# Side-chain chemistry at an antibody interface with CsbD

The site on the bacterial general stress protein CsbD poses a problem of mixed chemistry. Acidic and basic side chains lie among small aliphatic patches on a largely helical surface, so a binder must cover nonpolar groups without stranding the charges beside them. The binder here is an antibody Fv, made of VH and VL domains. All complexes are computer models, and every outcome is predicted from them rather than measured.

Target sequence: MSNESKRAEGAAEELGGKIKKGIGQLIGNEQMEAEGAAKELKGEAKQEAAKAAERVKGAIEEATGAIKNRVGHLIDNEQMQAEGRARELKGEARQKANE

Starting design: VH: EVQLVESGGGLVQPGGSLRLSCAASGFTVSSYIMHWVRQAPGKGLEWVARIYRSGGVTRYADSVKGRFTISADTSKNTAYLQMNSLRAEDTAVYYCSREAKSIYPYMDVWGQGTLVTVSS VL: DIQMTQSPSSLSASVGDRVTITCRASQDIIRYLAWYQQKPGKAPKLLIYSASTLQSGVPSRFSGSRSGTDFTLTISSLQPEDFATYYCQQNNYSPWTFGQGTKVEIK

The predicted pose of the binder on its target:
């Protein structure tokens, strides 16, 4: 299962938990409110775990891109440098999008 | 102890030639990318050239391309800058520097500089 | 070529002042930026690399930061030995280019 699928699953679970908690609060059902709160927390944890995994993937992309750029600089290979920069930028963007 | 010492600067007429030397100690020149950077009197820093390994990969600033040649002699642990067809605008203090081997580059060791004056 | 624009060109400050120098890159250089200090008659000395990493032996009053293509060097409490000219340098694209320098003078 991809990190984006896990993130989406967590978001849906968080939303469902918020709804159930809210209905429980409105009608005075303490058990429904507690079950909604627990589901919301589980969804939040899944979402945060998926974001953390995406940040790690982004960090690896950034580091390997920087290394490729560095090797390209060393051997004066302009295409390798450009590919390394693109990967580094992609990794940086992935990390920022999953903060 | 890591050091770079430049030499060979002096007064030269326009159109003349000069060879600068950058003697390294405490590390092997061929293991690092070596640079020349110059600074005209009262002005900022300008990158000039780089080399990796003796007989290796070189790059030059457009302002010196075709006139200057960077080289290295591993047996003497020395980098050189051969400057031909010198112009008044080449007047500067010339520094050699070593590029660090880190993932993110920078110039970690600099020499004291040698003054080149191009004047009629 | 990537232009590096430093601001200000010069400033006057007193010992103890907080000093901020900025450097803007003409295009995205990621964090491939170094800061150098140069005193009259001396070679430049590396202060910061990778935008914010302090070189070994450099006092902790120096710090660097990045926001997009804008980079900042900060001296939190200026000392007498800090009166010098400061240069930024991008080192992602050939040719490597320096800012024009910022001269920090005693007030």
């Amino acid at each position: 299962m991809s990190n984006e699928s896990k993130r989406a699953e967590g978001a849906a679970e968080e939303l469902g938990g918020k709804i159930k908690k809210g209905i429980g609060q409105l009608i005075g059902n303490e058990q429904m409110e507690a079950e909604g709160a627990a589901k919301e927390l589980k969804g939040e944890a899944k979402q945060e775990a998926a974001k953390a995994a995406e940040r790690v993937k982004g960090a690896i992309e950034e580091a390997t891109g920087a290394i490729k750029n560095r090797v390209g600089h060393l051997i004066d290979n302009e295409q390798m440098q450009a590919e390394g920069r693109a990967r580094e930028l992609k990794g940086e963007a992935r990390q920022k999008a999953n903060e | 102890e890591v050091q770079l010492v430049e030499s060979g600067g002096g007064l030269v007429q326009p159109g003349g030639s000069l060879r600068l030397s950058c003697a390294a100690s405490g590390f092997t020149v061929s293991s690092y990318i070596m640079h020349w950077v110059r600074q005209a009197p009262g002005k900022g820093l300008e990158w000039v050239a780089r080399i990796y390994r003796s007989g290796g990969v070189t790059r030059y600033a457009d302002s010196v391309k075709g006139r200057f040649t960077i080289s290295a002699d591993t047996s003497k642990n020395t980098a050189y800058l051969q400057m031909n067809s010198l112009r008044a605008e080449d007047t500067a203090v010339y520094y050699c520097s070593r590029e660090a081997k880190s993932i993110y580059p920078y110039m970690d060791v600099w020499g004291q500089g040698t003054l080149v004056t191009v004047s009629s | 070529d990537i232009q590096m624009t430093q601001s200000p060109s010069s400033l006057s400050a007193s010992v103890g002042d907080r000093v901020t120098i900025t450097c803007r890159a003409s295009q995205d250089i990621i964090r491939y930026l170094a800061w150098y200090q140069q005193k009259p008659g001396k070679a430049p000395k590396l202060l910061i690399y990778s935008a914010s990493t302090l070189q070994s032996g450099v006092p902790s009053r120096f710090s660097g930061s990045r926001s997009g293509t804008d980079f900042t060097l900060t001296i939190s409490s200026l000392q007498p030995e800090d009166f010098a000219t400061y240069y930024c340098q991008q080192n992602n694209y050939s040719p490597w280019t320096f800012g024009q320098g910022t001269k920090v003078e005693i007030k």

Numbering is sequential along each chain. Binder residues are marked VH or VL, and unmarked residues belong to the target. Each trial modifies the best design so far and is compared with it.

## 1. VH E99Q and VL Y32N

These changes are predicted to be severely damaging. In the starting design, VH Glu99 in CDR-H3 forms a salt bridge with Arg70 and a hydrogen bond to His73, while VL Tyr32 in CDR-L1 hydrogen-bonds to Asn69 and Glu88. The variant has no reliable pose, but glutamine lacks the charge and asparagine the reach, so either could be responsible.

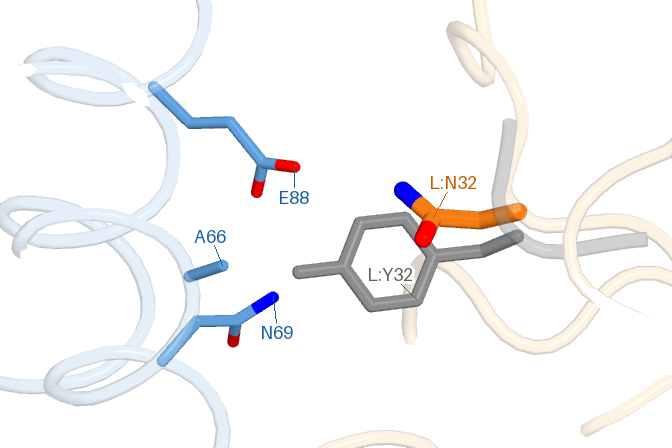
VL Y32N is overlaid on the earlier pose near Ala66, Asn69 and Glu88, with the old side chain gray, the new one orange and target residues blue. The close-ups each come from a single predicted structure, whose polar contacts are dashed; a bond that most other predictions lack is treated as absent in the text.

## 2. VH I33G and VH P105L

The variant ranks worse. VH Ile33 in CDR-H1 rests against Leu74, and VH Pro105 in CDR-H3 against Arg70. The new contacts are uncertain, though glycine removes a nonpolar side chain and losing proline may loosen the loop.

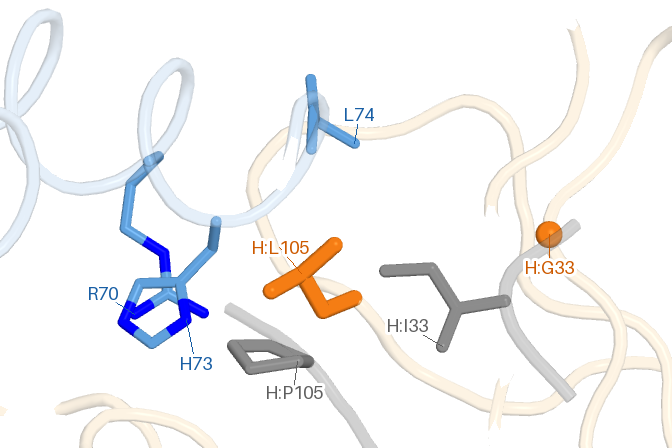
VH P105L and VH I33G are shown with Arg70, His73 and Leu74.

## 3. VH Y52M and VL R31E

Predicted binding is greatly reduced. VH Tyr52 in CDR-H2 lies against Leu74, and VL Arg31 pairs with Glu62. No dependable pose emerges. Reversing the charge could turn attraction into repulsion, but the methionine's share cannot be separated.

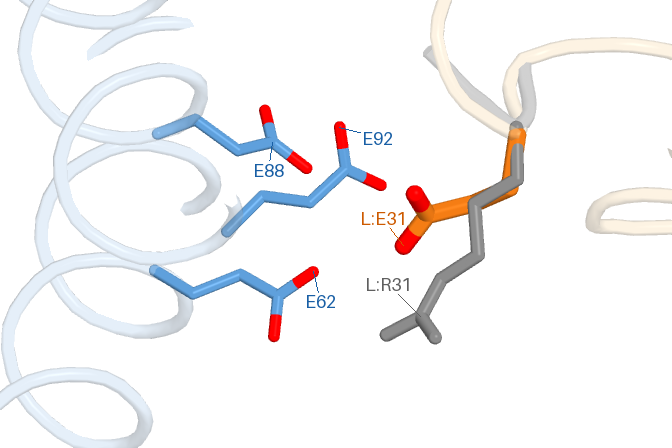
VL R31E is superimposed on the earlier pose with Glu62, Glu88 and Glu92.

## 4. VH Y104F and VL Y32S

This pair scores below the starting design. Both tyrosines hydrogen-bond to Glu88, and VH Tyr104 also covers Ala66. The variant cannot be placed with confidence, but phenylalanine has no hydroxyl and serine is short, so Glu88 plausibly loses these partners.

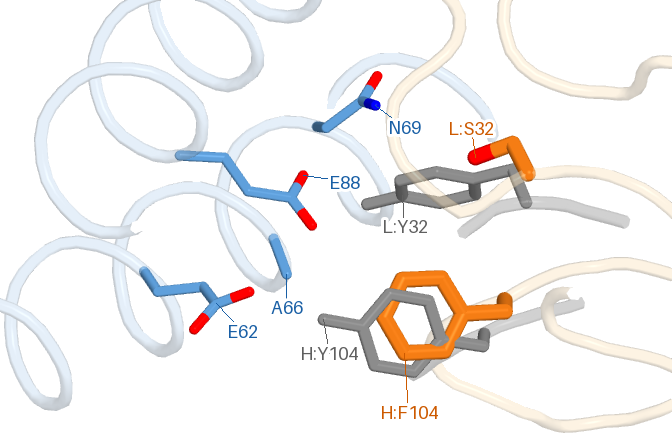
VH Y104F and VL Y32S appear with Glu62, Ala66, Asn69 and Glu88.

## 5. VH S102T and VH I103V

These CDR-H3 changes are predicted to be advantageous and are carried forward. VH Thr102 keeps the backbone hydrogen bond to Arg70, while the smaller VH Val103 stays on Ala66 but leaves Ile67. The contacts do not explain the gain, although a β-branched threonine might steady the loop.

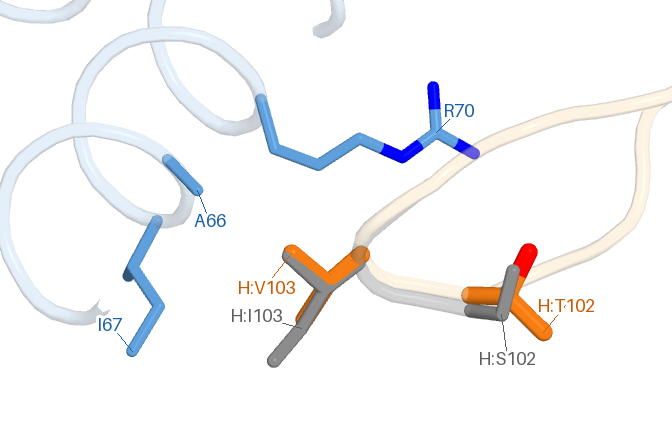
VH I103V and VH S102T are drawn with Ala66, Ile67 and Arg70.

## 6. VH E99T and VL N92Y

Together these are expected to hurt considerably. Threonine cannot reproduce the salt bridge from VH Glu99 to Arg70. VL Asn92 in CDR-L3 hydrogen-bonds to Asn69 and Arg85, an arrangement that a bulky tyrosine may disrupt. With no trustworthy pose, both explanations remain inferences.

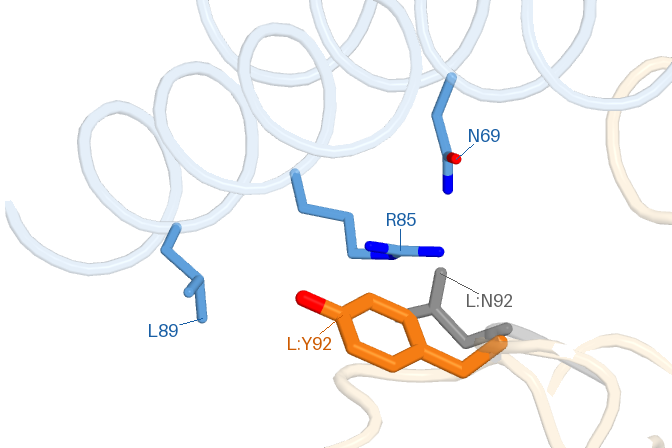
VL N92Y is laid over the earlier pose near Asn69, Arg85 and Leu89.

## 7. VH I33Y and VL Y32N

The variant ranks far worse, and its pose is unresolved. Tyrosine may crowd Leu74 where VH Ile33 fits, while VL Asn32 again gives up the ring that lies on Glu88. Having appeared in two poor variants, this asparagine is suspect, though never tested alone.

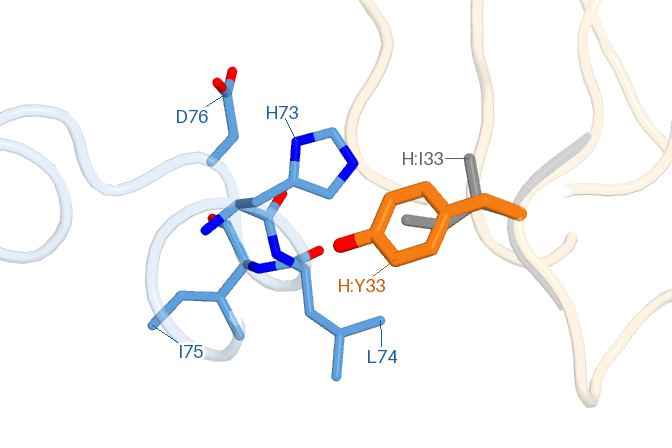
VH I33Y is placed on the earlier pose beside His73, Leu74, Ile75 and Asp76.

## 8. VH E99L and VL D28Y

Predicted binding falls steeply, and no convincing pose is found. VL Asp28 only grazes Leu89, whereas VH Glu99 engages Arg70 and His73, which leucine's hydrocarbon cannot do in the same way. Glutamine, threonine and leucine all remove the carboxylate, making its loss a plausible common cause.

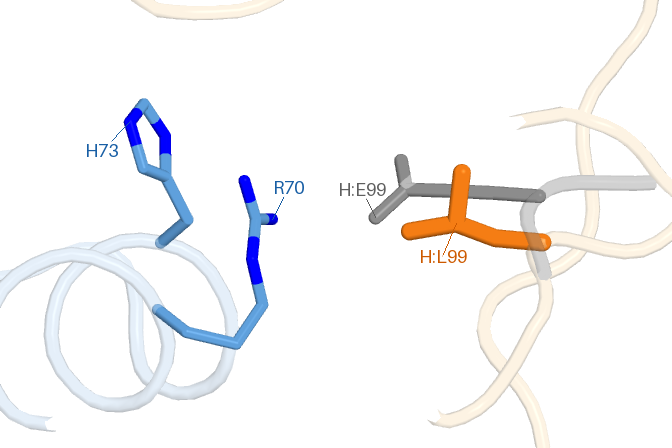
VH E99L is shown beside Arg70 and His73.

## 9. VH P105L and VL I30T

The combination is predicted to be strongly damaging. VH Leu105 keeps contact with Arg70 and adds His73, while VL Thr30 retains Leu89 but loses the isoleucine's contact with Glu88. New packing appears elsewhere on His73, Ile75 and Ile67, yet VH Tyr104 loses both Ala66 and its hydrogen bond to Glu88. Extra packing apparently fails to offset the disturbance around Glu88.

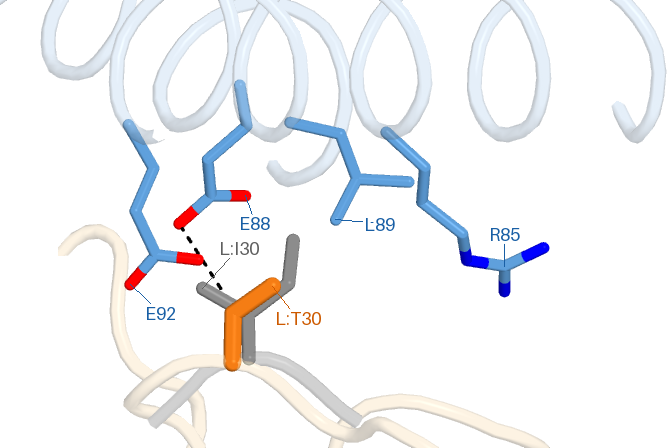
VL I30T is drawn with Arg85, Glu88, Leu89 and Glu92.

## 10. VH I33E and VH T102V

This variant scores far below the best design so far and lacks a credible pose. Glutamate would put a charge against nonpolar Leu74. Valine removes the hydroxyl of VH Thr102, but that residue binds Arg70 through its backbone, so the glutamate seems the likelier cause.

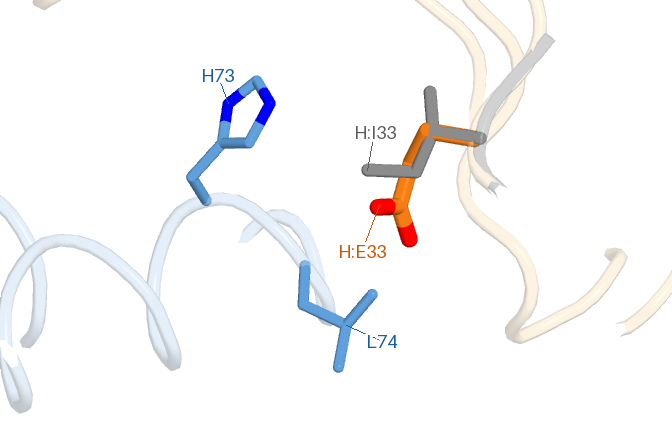
VH I33E is overlaid on the earlier pose next to His73 and Leu74.

## 11. VH Y104K and VH P105Y

Predicted binding is much reduced, with the new contacts undetermined. Lysine could pair with Glu88 but lacks the ring that VH Tyr104 sets against Ala66 and Glu88. Replacing VH Pro105, which lies on Arg70, adds bulk and may reshape CDR-H3.

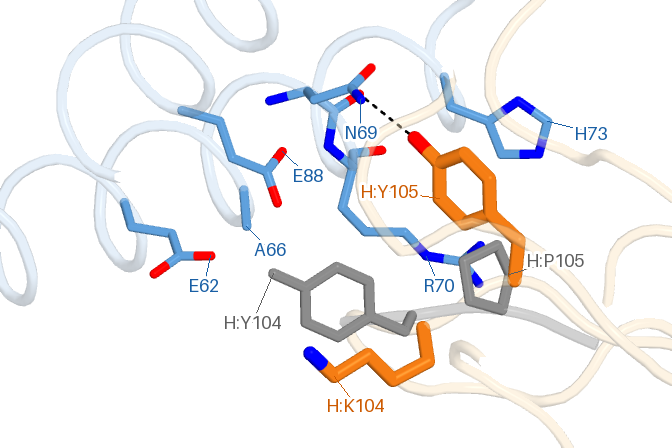
VH Y104K and VH P105Y appear with Glu62, Ala66, Asn69, Arg70, His73 and Glu88.

## 12. VH K101P and VL N92A

These changes are expected to hurt. VH Pro101 brushes Arg70, as the lysine does, and also Leu15. VL Ala92 keeps the backbone hydrogen bond to Arg85 but loses the side-chain contacts with Asn69 and Arg85. Packing on Ile19 and Ile75 is gained, while VH Tyr104 leaves Ala66 and VH Pro105 leaves Arg70. The missing amide and a shifted CDR-H3 may both contribute.

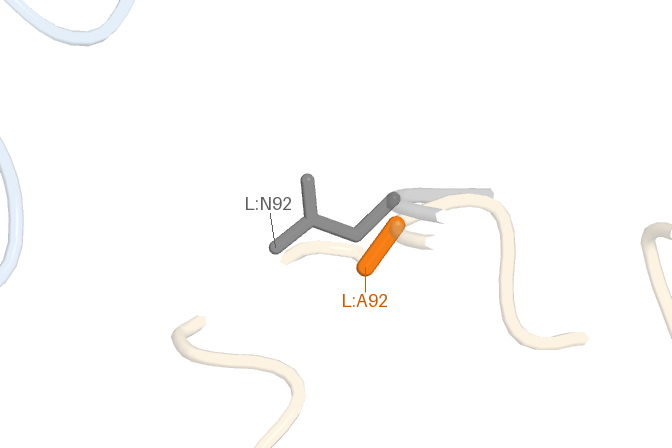
VL N92A is shown with the old binder laid onto the new pose and no target residue near enough to draw.

## 13. VH Y52N and VL Y32W

Predicted binding is improved, and both changes are retained. VH Asn52 trades packing on Leu74 for a hydrogen bond to Asp76. VL Trp32 gives up the hydrogen bond to Asn69 but keeps that to Glu88, and its larger ring spreads across Ala66, Asn69, Arg70 and Glu88. VH Val103 reaches Ile67, although VH Arg50 lets go of His73. Either the broader aromatic cover or the new polar pairing could explain the gain.

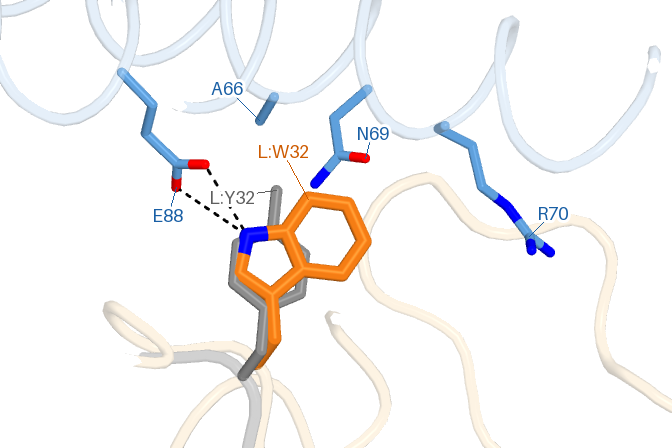
VL Y32W is drawn with Ala66, Asn69, Arg70 and Glu88.

## 14. VH S54N and VH K101L

The pair ranks better and joins the best design so far. Neither serine nor asparagine at VH 54 contacts the target steadily, and VH Leu101 only skims Leu15, Arg70 and Leu74. However, VH Asn52 and VH Arg53 now hydrogen-bond to the backbone of Leu74. The benefit may be indirect, through a better seated CDR-H2, or may reflect removing a positive charge near Arg70.

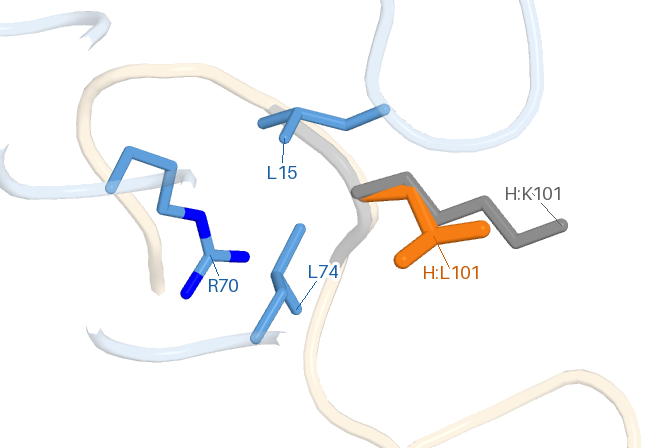
VH K101L is shown near Leu15, Arg70 and Leu74, with the old binder laid onto the new pose.

## 15. VH T102S and VL W32R

The variant ranks far worse. VH Ser102 preserves the backbone bond to Arg70. VL Arg32 forms a salt bridge with Glu88 but abandons the tryptophan's broad packing. VL Asn92 also loses its bond to Asn69, VL Trp96 leaves His73, and VL Asp28 comes near the like-charged Glu92. The salt bridge seems a poor substitute for the ring, though the return to serine may contribute.

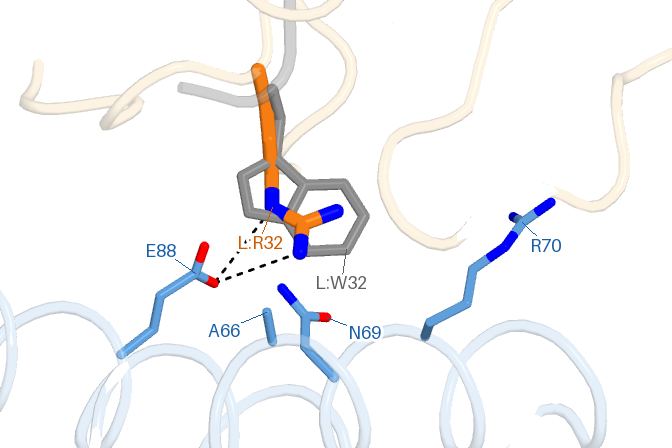
VL W32R appears with Ala66, Asn69, Arg70 and Glu88.

## The resulting design

The best design overall comes from trial 14 and carries VH Y52N, S54N, K101L, S102T and I103V with VL Y32W. It ranks far above the start, and its interface is modelled with confidence.

Final design: VH: EVQLVESGGGLVQPGGSLRLSCAASGFTVSSYIMHWVRQAPGKGLEWVARINRNGGVTRYADSVKGRFTISADTSKNTAYLQMNSLRAEDTAVYYCSREALTVYPYMDVWGQGTLVTVSS VL: DIQMTQSPSSLSASVGDRVTITCRASQDIIRWLAWYQQKPGKAPKLLIYSASTLQSGVPSRFSGSRSGTDFTLTISSLQPEDFATYYCQQNNYSPWTFGQGTKVEIK

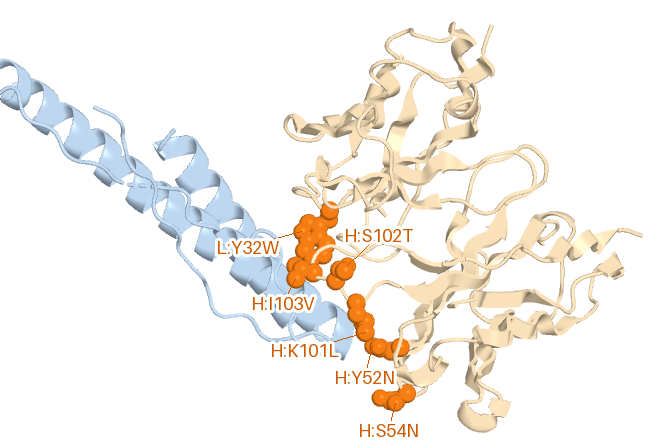
The whole final complex shows the target in pale blue, the binder in pale orange and side chains that differ from the start as orange spheres.

## What the target wants from a binder

Because the changes come in pairs, preferences at single positions are inferences. Around Arg70 and His73, the predictions favor a carboxylate at VH 99, backbone hydrogen bonds from VH 100 and 102, proline at VH 105 and tryptophan at VL 96. VH Val103 supplies compact nonpolar cover for Ile19, Ala66 and Ile67.

Around Glu88, they favor aromatic residues that can donate a hydrogen bond, VL Trp32 and VH Tyr104, supported by VL Ile30. A small amide at VL 92 links Asn69 and Arg85. At the edges, VH Asn52 and VH Arg53 bind the backbone of Leu74, VH Arg50 and VH Arg59 pair with Asp76, and VL Arg66 pairs with Glu92.

The predictions argue against neutralizing VH 99, putting small or charged residues at VL 32, and making VL 31 acidic. Variants that replace VH Ile33, VH Tyr104, VH Pro105 or VL Asn92 also rank worse. Added packing or a new salt bridge is not expected to help when the existing network is lost in exchange.